User: The target is a MoaD/ThiS family protein from Gudongella oleilytica: MKIYVKYLGVMDYDLPLEIIINEGSTIKNLFDEILDDDKELFNSVFLVNNLPASLEQELKEGDTLLILQVLGGG

The starting antibody Fv, numbered sequentially along each chain: VH: QVQLQESGPGLVKPSETLSLTCAVSGYSSSGGYMWGWIRQPPGKGLEWIGSIYLNEIPAYNPSLKSRVTISVDTSKNQFSLKLSSVTAADTAVYYCAGGEILYMAFDNWGQGTLVTVSS VL: QSVLTQPPSVSAAPGQKVTISCSGSSSVKNMNDGSWYQQLPGTAPKKLIYDVSKRASGIPDRFSGSKSGTSATLGITGLQTGDEADYYCGTALNPYLYVFGGGTKLEIK

Structure prediction before any mutation:
């Protein structure tokens, strides 16, 4: 299934705007497989279709995932 | 439908704290939204002061960061700006604004309020 | 040493077309979040264009936006006297740093 990803943060990640992932994947699965285990993404807020989401939220075809980095301490 | 209105003193003495409030109406979304403050010295361009994401994550212009605080009072549908240790260089029209985080753009703007820093 | 550089002014006659450039310095990685704001004389700015090329609600299609590399361009066709205003580009360099261009005054004849 295809999803759209937008990273808002200070790290220089080379993320494609469109990502193909397995049906039934969660945000956590996406991080484990595609984004590598990076501690900076650990401190992020996630929005799916402009609504707050958790790592356990299942993604669906056409979803937009926004990743907002929260800088340490603030 | 979102409406923003700045309020606060129009005259502030040097070295004091400039304090403004933005009243928000017509906003009911729990989605990814940001509130911001932008200023414009007379006859000059726009300068971003700072933003606050999801009512709790602040971001401040590095040139002002040590003097700026943006906060939200959700019970009053307001957010505020405090700018400490002002000088004549802080004389400007101050705008509050809001927008969706997804596009990082300011959709709605208040009408602006002139704040003059003078003794 | 502006992060986003715009021409100070442009001018054109009614009915003509104009473009306004917004050039990023070396610190600008892309203009993927580029936006344009119109400020009519004596009024607050309003959003014209966001997400590079999307028009804000109520903005006619004679306003257009595009980007190339680290630069953005606002296009206005069928110029009207009511288009006389200051125009600002803006972008988030990251979520903790938003910048505006210096502004361009559009004069209609």
């Amino acid at each position: 299934m295809k999803i759209y990803v937008k990273y808002l943060g200070v790290m220089d990640y080379d993320l494609p705007l469109e990502i193909i992932i397995n049906e039934g994947s969660t945000i956590k699965n996406l991080f484990d497989e595609i984004l590598d285990d990076d501690k900076e993404l650990f401190n992020s807020v996630f929005l799916v279709n402009n609504l707050p989401a958790s790592l356990e939220q299942e993604l669906k075809e056409g979803d937009t995932l926004l990743i907002l980095q929260v800088l340490g301490g603030g | 439908q979102v409406q923003l209105q700045e309020s606060g003193p129009g005259l502030v003495k040097p070295s004091e704290t400039l304090s403004l409030t933005c009243a928000v109406s017509g906003y009911s979304s729990s989605g990814g939204y940001m509130w911001g403050w932008i200023r414009q010295p007379p006859g000059k361009g726009l300068e971003w002061i700072g933003s606050i994401y999801l009512n709790e994550i602040p971001a401040y212009n590095p040139s002002l960061k040590s003097r700026v605080t943006i906060s939200v009072d959700t019970s009053k549908n307001q957010f505020s700006l405090k700018l400490s240790s002002v000088t004549a260089a802080d004389t400007a029209v101050y705008y509050c604004a809001g927008g969706e985080i997804l596009y990082m753009a300011f959709d709605n703007w208040g009408q602006g309020t002139l704040v003059t820093v003078s003794s | 040493q502006s992060v986003l550089t715009q021409p100070p002014s442009v001018s054109a006659a009614p009915g003509q077309k104009v473009t306004i450039s917004c050039s990023g310095s070396s610190s600008v990685k892309n203009m993927n979040d580029g936006s344009w704001y119109q400020q009519l004389p004596g009024t607050a700015p309003k959003k014209l264009i966001y997400d590079v090329s999307k028009r804000a609600s109520g903005i006619p299609d004679r306003f257009s936006g595009s980007k190339s590399g680290t630069s953005a361009t606002l296009g206005i066709t069928g110029l009207q006297t009511g288009d006389e205003a200051d125009y600002y580009c803006g972008t988030a360099l990251n979520p903790y740093l938003y910048v505006f261009g210096g502004g361009t005054k559009l004069e209609i004849k």

Model: All structures here are computed, so every effect on binding is a prediction rather than a measurement.

User: Is the first trial, VH G31N/L102W, an improvement over the starting design?

Model: Yes, a predicted improvement. In CDR-H3, Trp102 keeps leucine's backbone hydrogen bond to target Lys6 and its contact with Leu66, while spreading over the target's Tyr4, Val5, Lys6, Thr64 and Leu65. Asn31 in CDR-H1 only grazes the target, as glycine did, and VH Gly32 loses its hydrogen bonds to target Asn50. The broad indole ring is the likelier source of the gain, though the mutations come together. This becomes the working design.

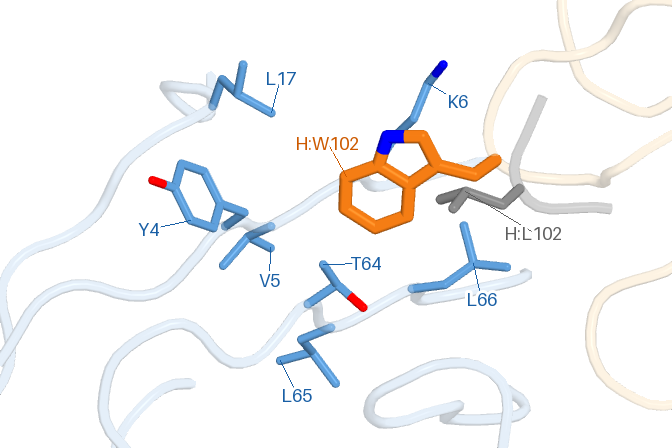
VH L102W beside target Tyr4, Lys6 and Leu66, with the old side chain gray, the new one orange and target residues blue. The close-ups each come from a single predicted structure, whose polar contacts are dashed; the text follows the consensus of the predictions, so the two can differ.

User: Is VH I101T/VL Y96K likely to hurt the interaction?

Model: Yes, badly: the prediction is far worse, and both are dropped. In the working design, VH Ile101 rests on target Leu66, while Tyr96 in CDR-L3 lies against target Gln69 and Leu71 and hydrogen-bonds to their backbone. The variant cannot be placed reliably, so its contacts are unknown. More polar side chains may suit these largely nonpolar sites poorly.

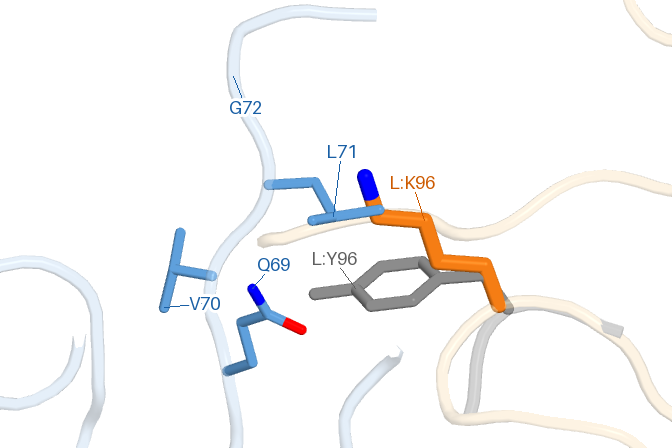
VL Y96K laid onto the earlier design's pose, near target Gln69, Val70 and Leu71.

User: How would you rate VL P95M?

Model: Beneficial, by prediction, and it joins the working design. Pro95 in CDR-L3 touches target Leu8, Gly9 and Leu68. Methionine keeps both leucines, reaches Gln69 and forms a backbone-to-backbone hydrogen bond with Leu8, plausibly helped by the amide hydrogen that proline lacks. CDR-H2 also resettles: Tyr53 leaves target Leu68, Leu54 moves from target Val45 to Leu47 and Leu68, and Ile57 meets target Val70.

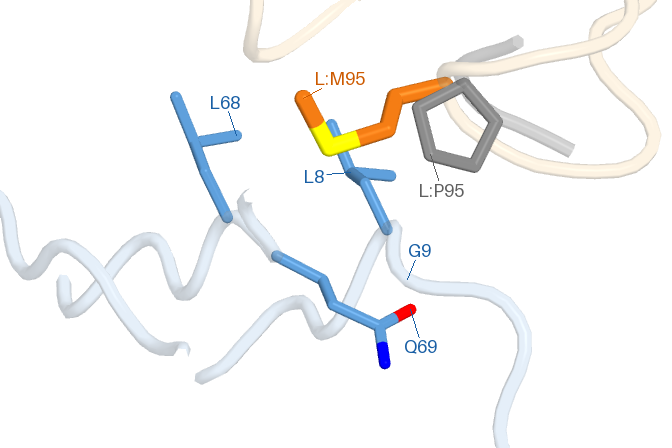
VL P95M with target Leu8, Gly9, Leu68 and Gln69.

User: Does VH L54F/VL M95Y improve on the working design?

Model: No, it is predicted to be a large step backward. VH Phe54 keeps leucine's partners and adds target Val45. VL Tyr95, however, shifts to target Gly9, Val10 and Leu71, losing the Leu8 hydrogen bond, and VL Asn94 comes off Val10. The rigid ring may not fit where methionine does, though Phe54 could share the blame.

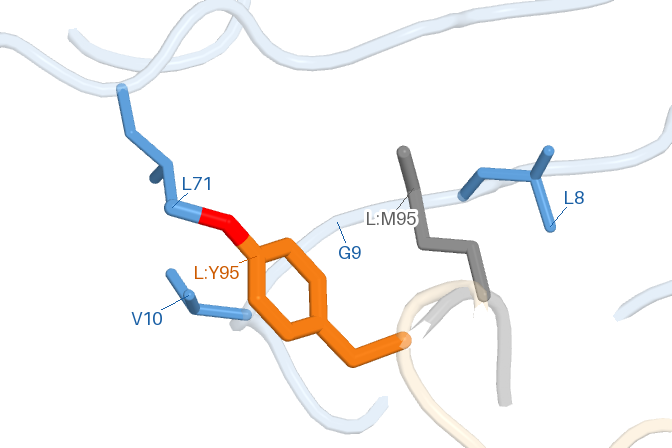
VL M95Y near target Leu8, Gly9, Val10 and Leu71, with the old binder laid onto the new pose.

User: Could VH N31Y/I57V weaken binding?

Model: No, predicted binding stays about the same, so neither is kept. Tyr31 settles against target Leu47 and Pro52, where asparagine only brushed Asn50, Leu51 and Pro52. The smaller Val57 still reaches target Val70. The added contact brings no evident net gain.

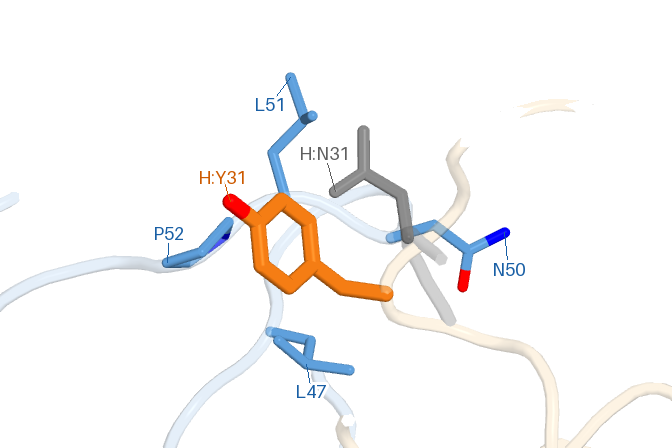
VH N31Y with target Leu47, Asn50, Leu51 and Pro52.

User: What is your rating of VH I57P/VL M95V?

Model: Very harmful, according to the prediction. VH Pro57 touches target Leu71 instead of Val70. VL Val95 keeps target Leu8 and Leu68 but loses Gln69 and the backbone hydrogen bond. Valine has an amide hydrogen too, so that bond probably depends on side-chain shape or loop position as well. Either mutation could be responsible.

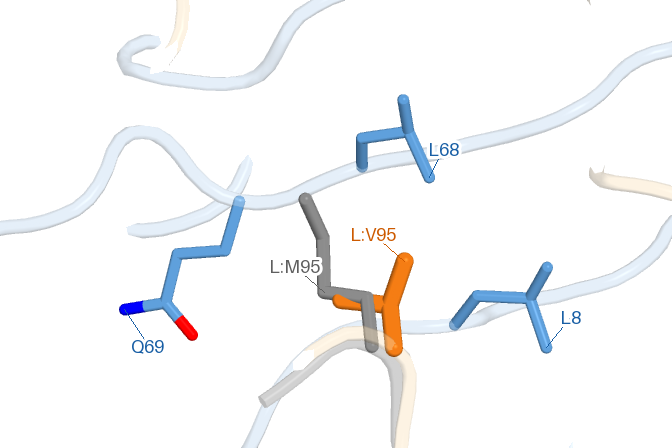
VL M95V with target Leu8, Leu68 and Gln69.

User: Is VL D33E an improvement?

Model: No, it is predicted to be on par, and Asp33 stays. Both acids form a salt bridge from CDR-L1 to target Lys6, whose flexible side chain presumably accommodates the extra length.

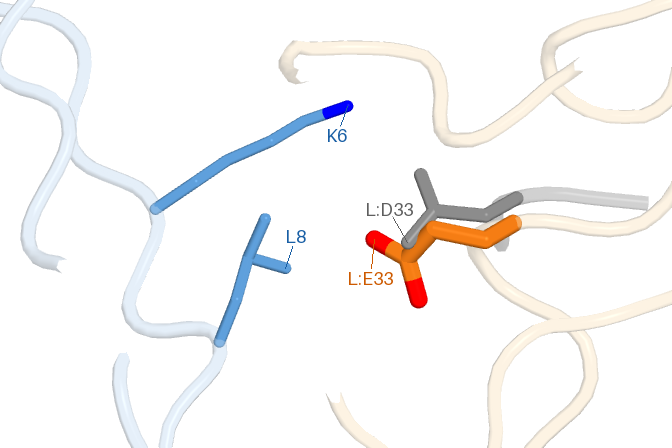
VL D33E with target Lys6 and Leu8.

User: Would VH L54F/VL N94Y hurt the interaction?

Model: Yes, it is expected to hurt a great deal. VH Phe54 again adds target Val45. In CDR-L3, Tyr94 gives up asparagine's contact with target Val10 and only skims Gly9. Neighbouring Met95 slides from target Leu8 and Leu68 to Val10 and Leu71, losing its hydrogen bond. That suggests a displaced loop, but the two mutations cannot be separated.

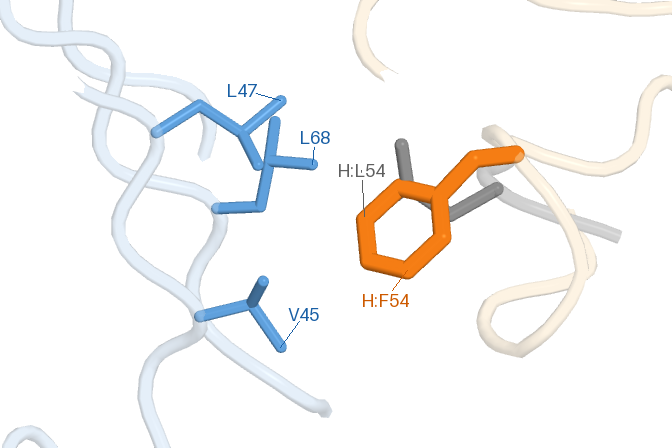
VH L54F with target Val45, Leu47 and Leu68.

User: Rate VH W102G as a change to binding.

Model: Harmful, most likely; the prediction is plainly worse. Glycine keeps the backbone hydrogen bond to target Lys6 but loses all the ring's packing, which in the working design covers target Tyr4, Val5, Lys6, Leu17, Thr64 and Leu66. VH Ile101 also loses target Leu66. As a lone mutation, this shows that the tryptophan side chain contributes in the model.

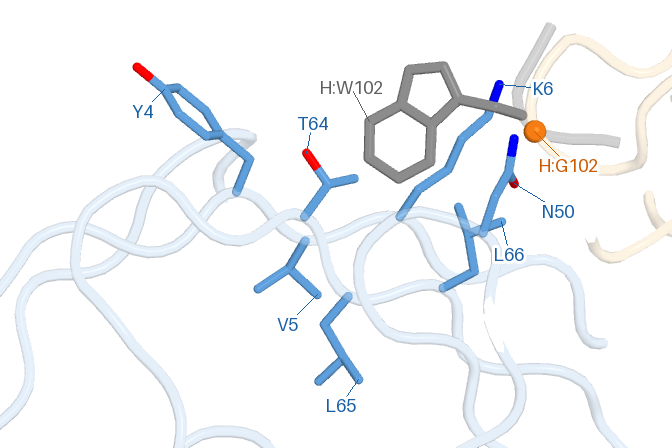
VH W102G with target Tyr4, Val5, Lys6, Thr64 and Leu66.

User: Does VH W102Y/VL N94L beat the working design?

Model: No, its predicted binding is far worse. VH Tyr102 retains the Lys6 hydrogen bond and covers target Thr64 to Leu66, but the smaller ring misses Tyr4, Val5 and Leu17. VL Leu94 leaves target Val10, and VL Met95 switches its hydrogen bond from target Leu8 to Gly9. Since removing the ring altogether costs less, I suspect position 94.

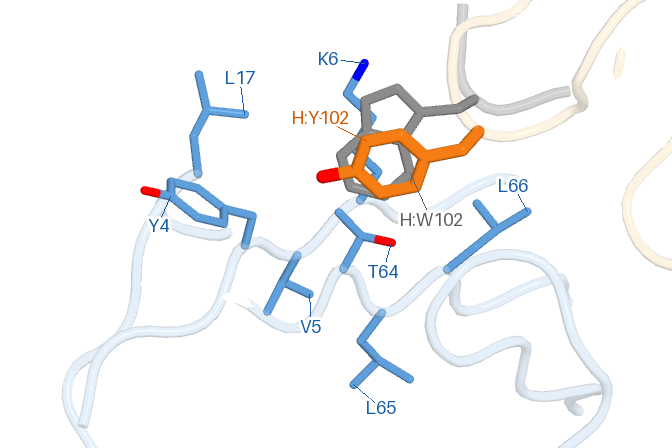
VH W102Y with target Tyr4, Val5, Lys6, Leu17 and Leu66.

User: Is VH I101V likely to do harm?

Model: No, the modelled interaction is about the same. Isoleucine touches target Leu66 and Leu68, while the shorter valine reaches only Leu66. A branched hydrophobic group there seems sufficient, but with no gain, Ile101 stays.

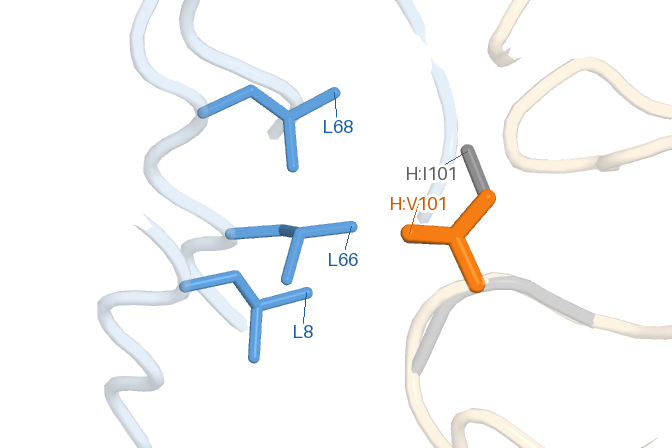
VH I101V with target Leu8, Leu66 and Leu68.

User: How does VL K29H rate?

Model: Neutral in the prediction, so it is not kept. Lys29 in CDR-L1 forms a salt bridge with target Asp12, whereas the shorter, mostly uncharged histidine makes only glancing contact. The ion pair apparently adds little, perhaps because water competes for it.

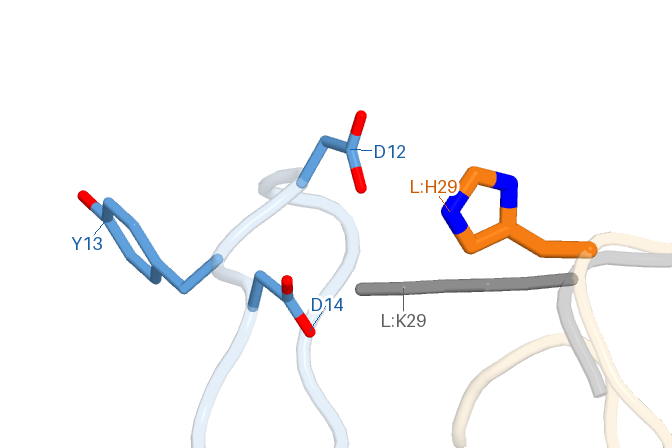
VL K29H with target Asp12, Tyr13 and Asp14.

User: Is VL D33T better than the working design?

Model: No, it is predicted to be level, and Asp33 remains. Threonine loses the salt bridge to target Lys6 and makes no lasting contact. VL Asp51 pairs with that lysine instead, which may compensate.

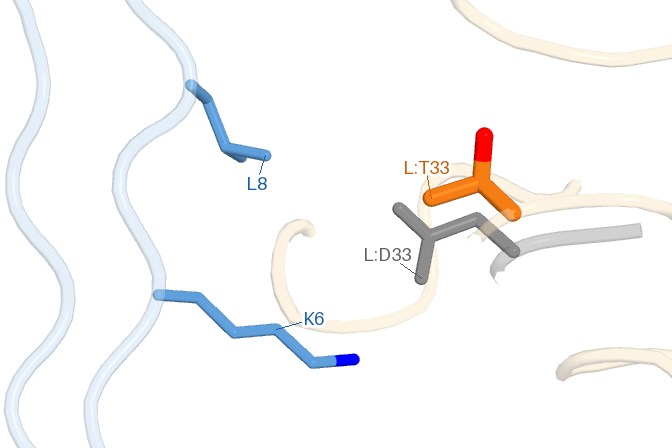
VL D33T with target Lys6 and Leu8.

User: Is VH N31G/VL N94D likely to damage binding?

Model: Yes, the predicted loss is large. Restoring VH Gly31 brings back a hydrogen bond from VH Gly32 to target Asn50. VL Asp94 loses target Val10 and finds no stable partner, and VH Ile57 leaves target Val70. Aspartate is nearly asparagine's size, so its charge or altered hydrogen bonding may be the trouble, though it is not tested alone.

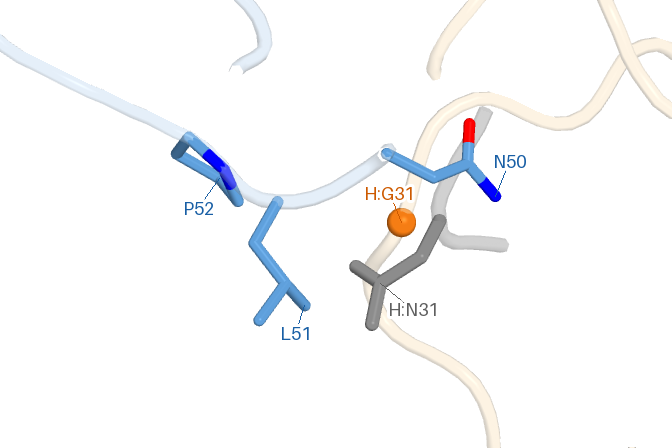
VH N31G with target Asn50, Leu51 and Pro52.

User: How would you rate VL N94L?

Model: Strongly harmful, by prediction. Leucine lies against target Asp12 instead of Val10, VL Met95 loses its hydrogen bond to target Leu8, and VH Ile57 leaves target Val70. Here position 94 alone is responsible. Every replacement tried loses Val10, so I infer that asparagine's small, neutral amide helps seat CDR-L3.

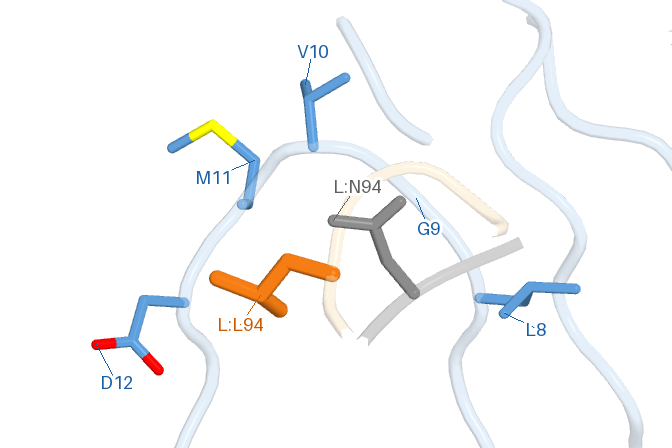
VL N94L with target Leu8, Gly9, Val10 and Asp12.

User: Which design is best overall, and what does this target want?

Model: The best carries VH G31N/L102W and VL P95M. It is predicted to bind far better than the start, with a confidently modelled interface: VH: QVQLQESGPGLVKPSETLSLTCAVSGYSSSNGYMWGWIRQPPGKGLEWIGSIYLNEIPAYNPSLKSRVTISVDTSKNQFSLKLSSVTAADTAVYYCAGGEIWYMAFDNWGQGTLVTVSS VL: QSVLTQPPSVSAAPGQKVTISCSGSSSVKNMNDGSWYQQLPGTAPKKLIYDVSKRASGIPDRFSGSKSGTSATLGITGLQTGDEADYYCGTALNMYLYVFGGGTKLEIK

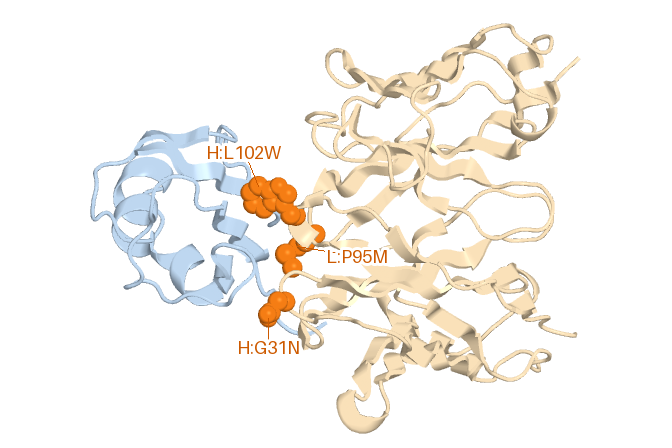
The whole final complex, with the target pale blue, the binder pale orange and side chains that differ from the start as orange spheres.

The predictions favor a large aromatic at VH 102, with tryptophan covering the target's strands around Tyr4, Lys6 and Leu66. They also favor a CDR-L3 with Asn94 against target Val10, flexible Met95 touching target Leu8 and Leu68 and bonding to Leu8's backbone, and Tyr96 along target Gln69 and Leu71.

Aliphatic side chains at VH 54, 57 and 101 meet the target's Leu47, Val70, Leu66 and Leu68, and valine is tolerated at 57 and 101. VH 31 and the individual salt bridges from VL 29 and 33 appear forgiving.

The predictions argue most clearly against replacing VL Asn94 or stripping away VH Trp102's ring. Tyrosine or valine at VL 95, lysine at VL 96, and phenylalanine, proline or threonine at VH 54, 57 and 101 respectively also call for caution, though each fares poorly only as part of a pair.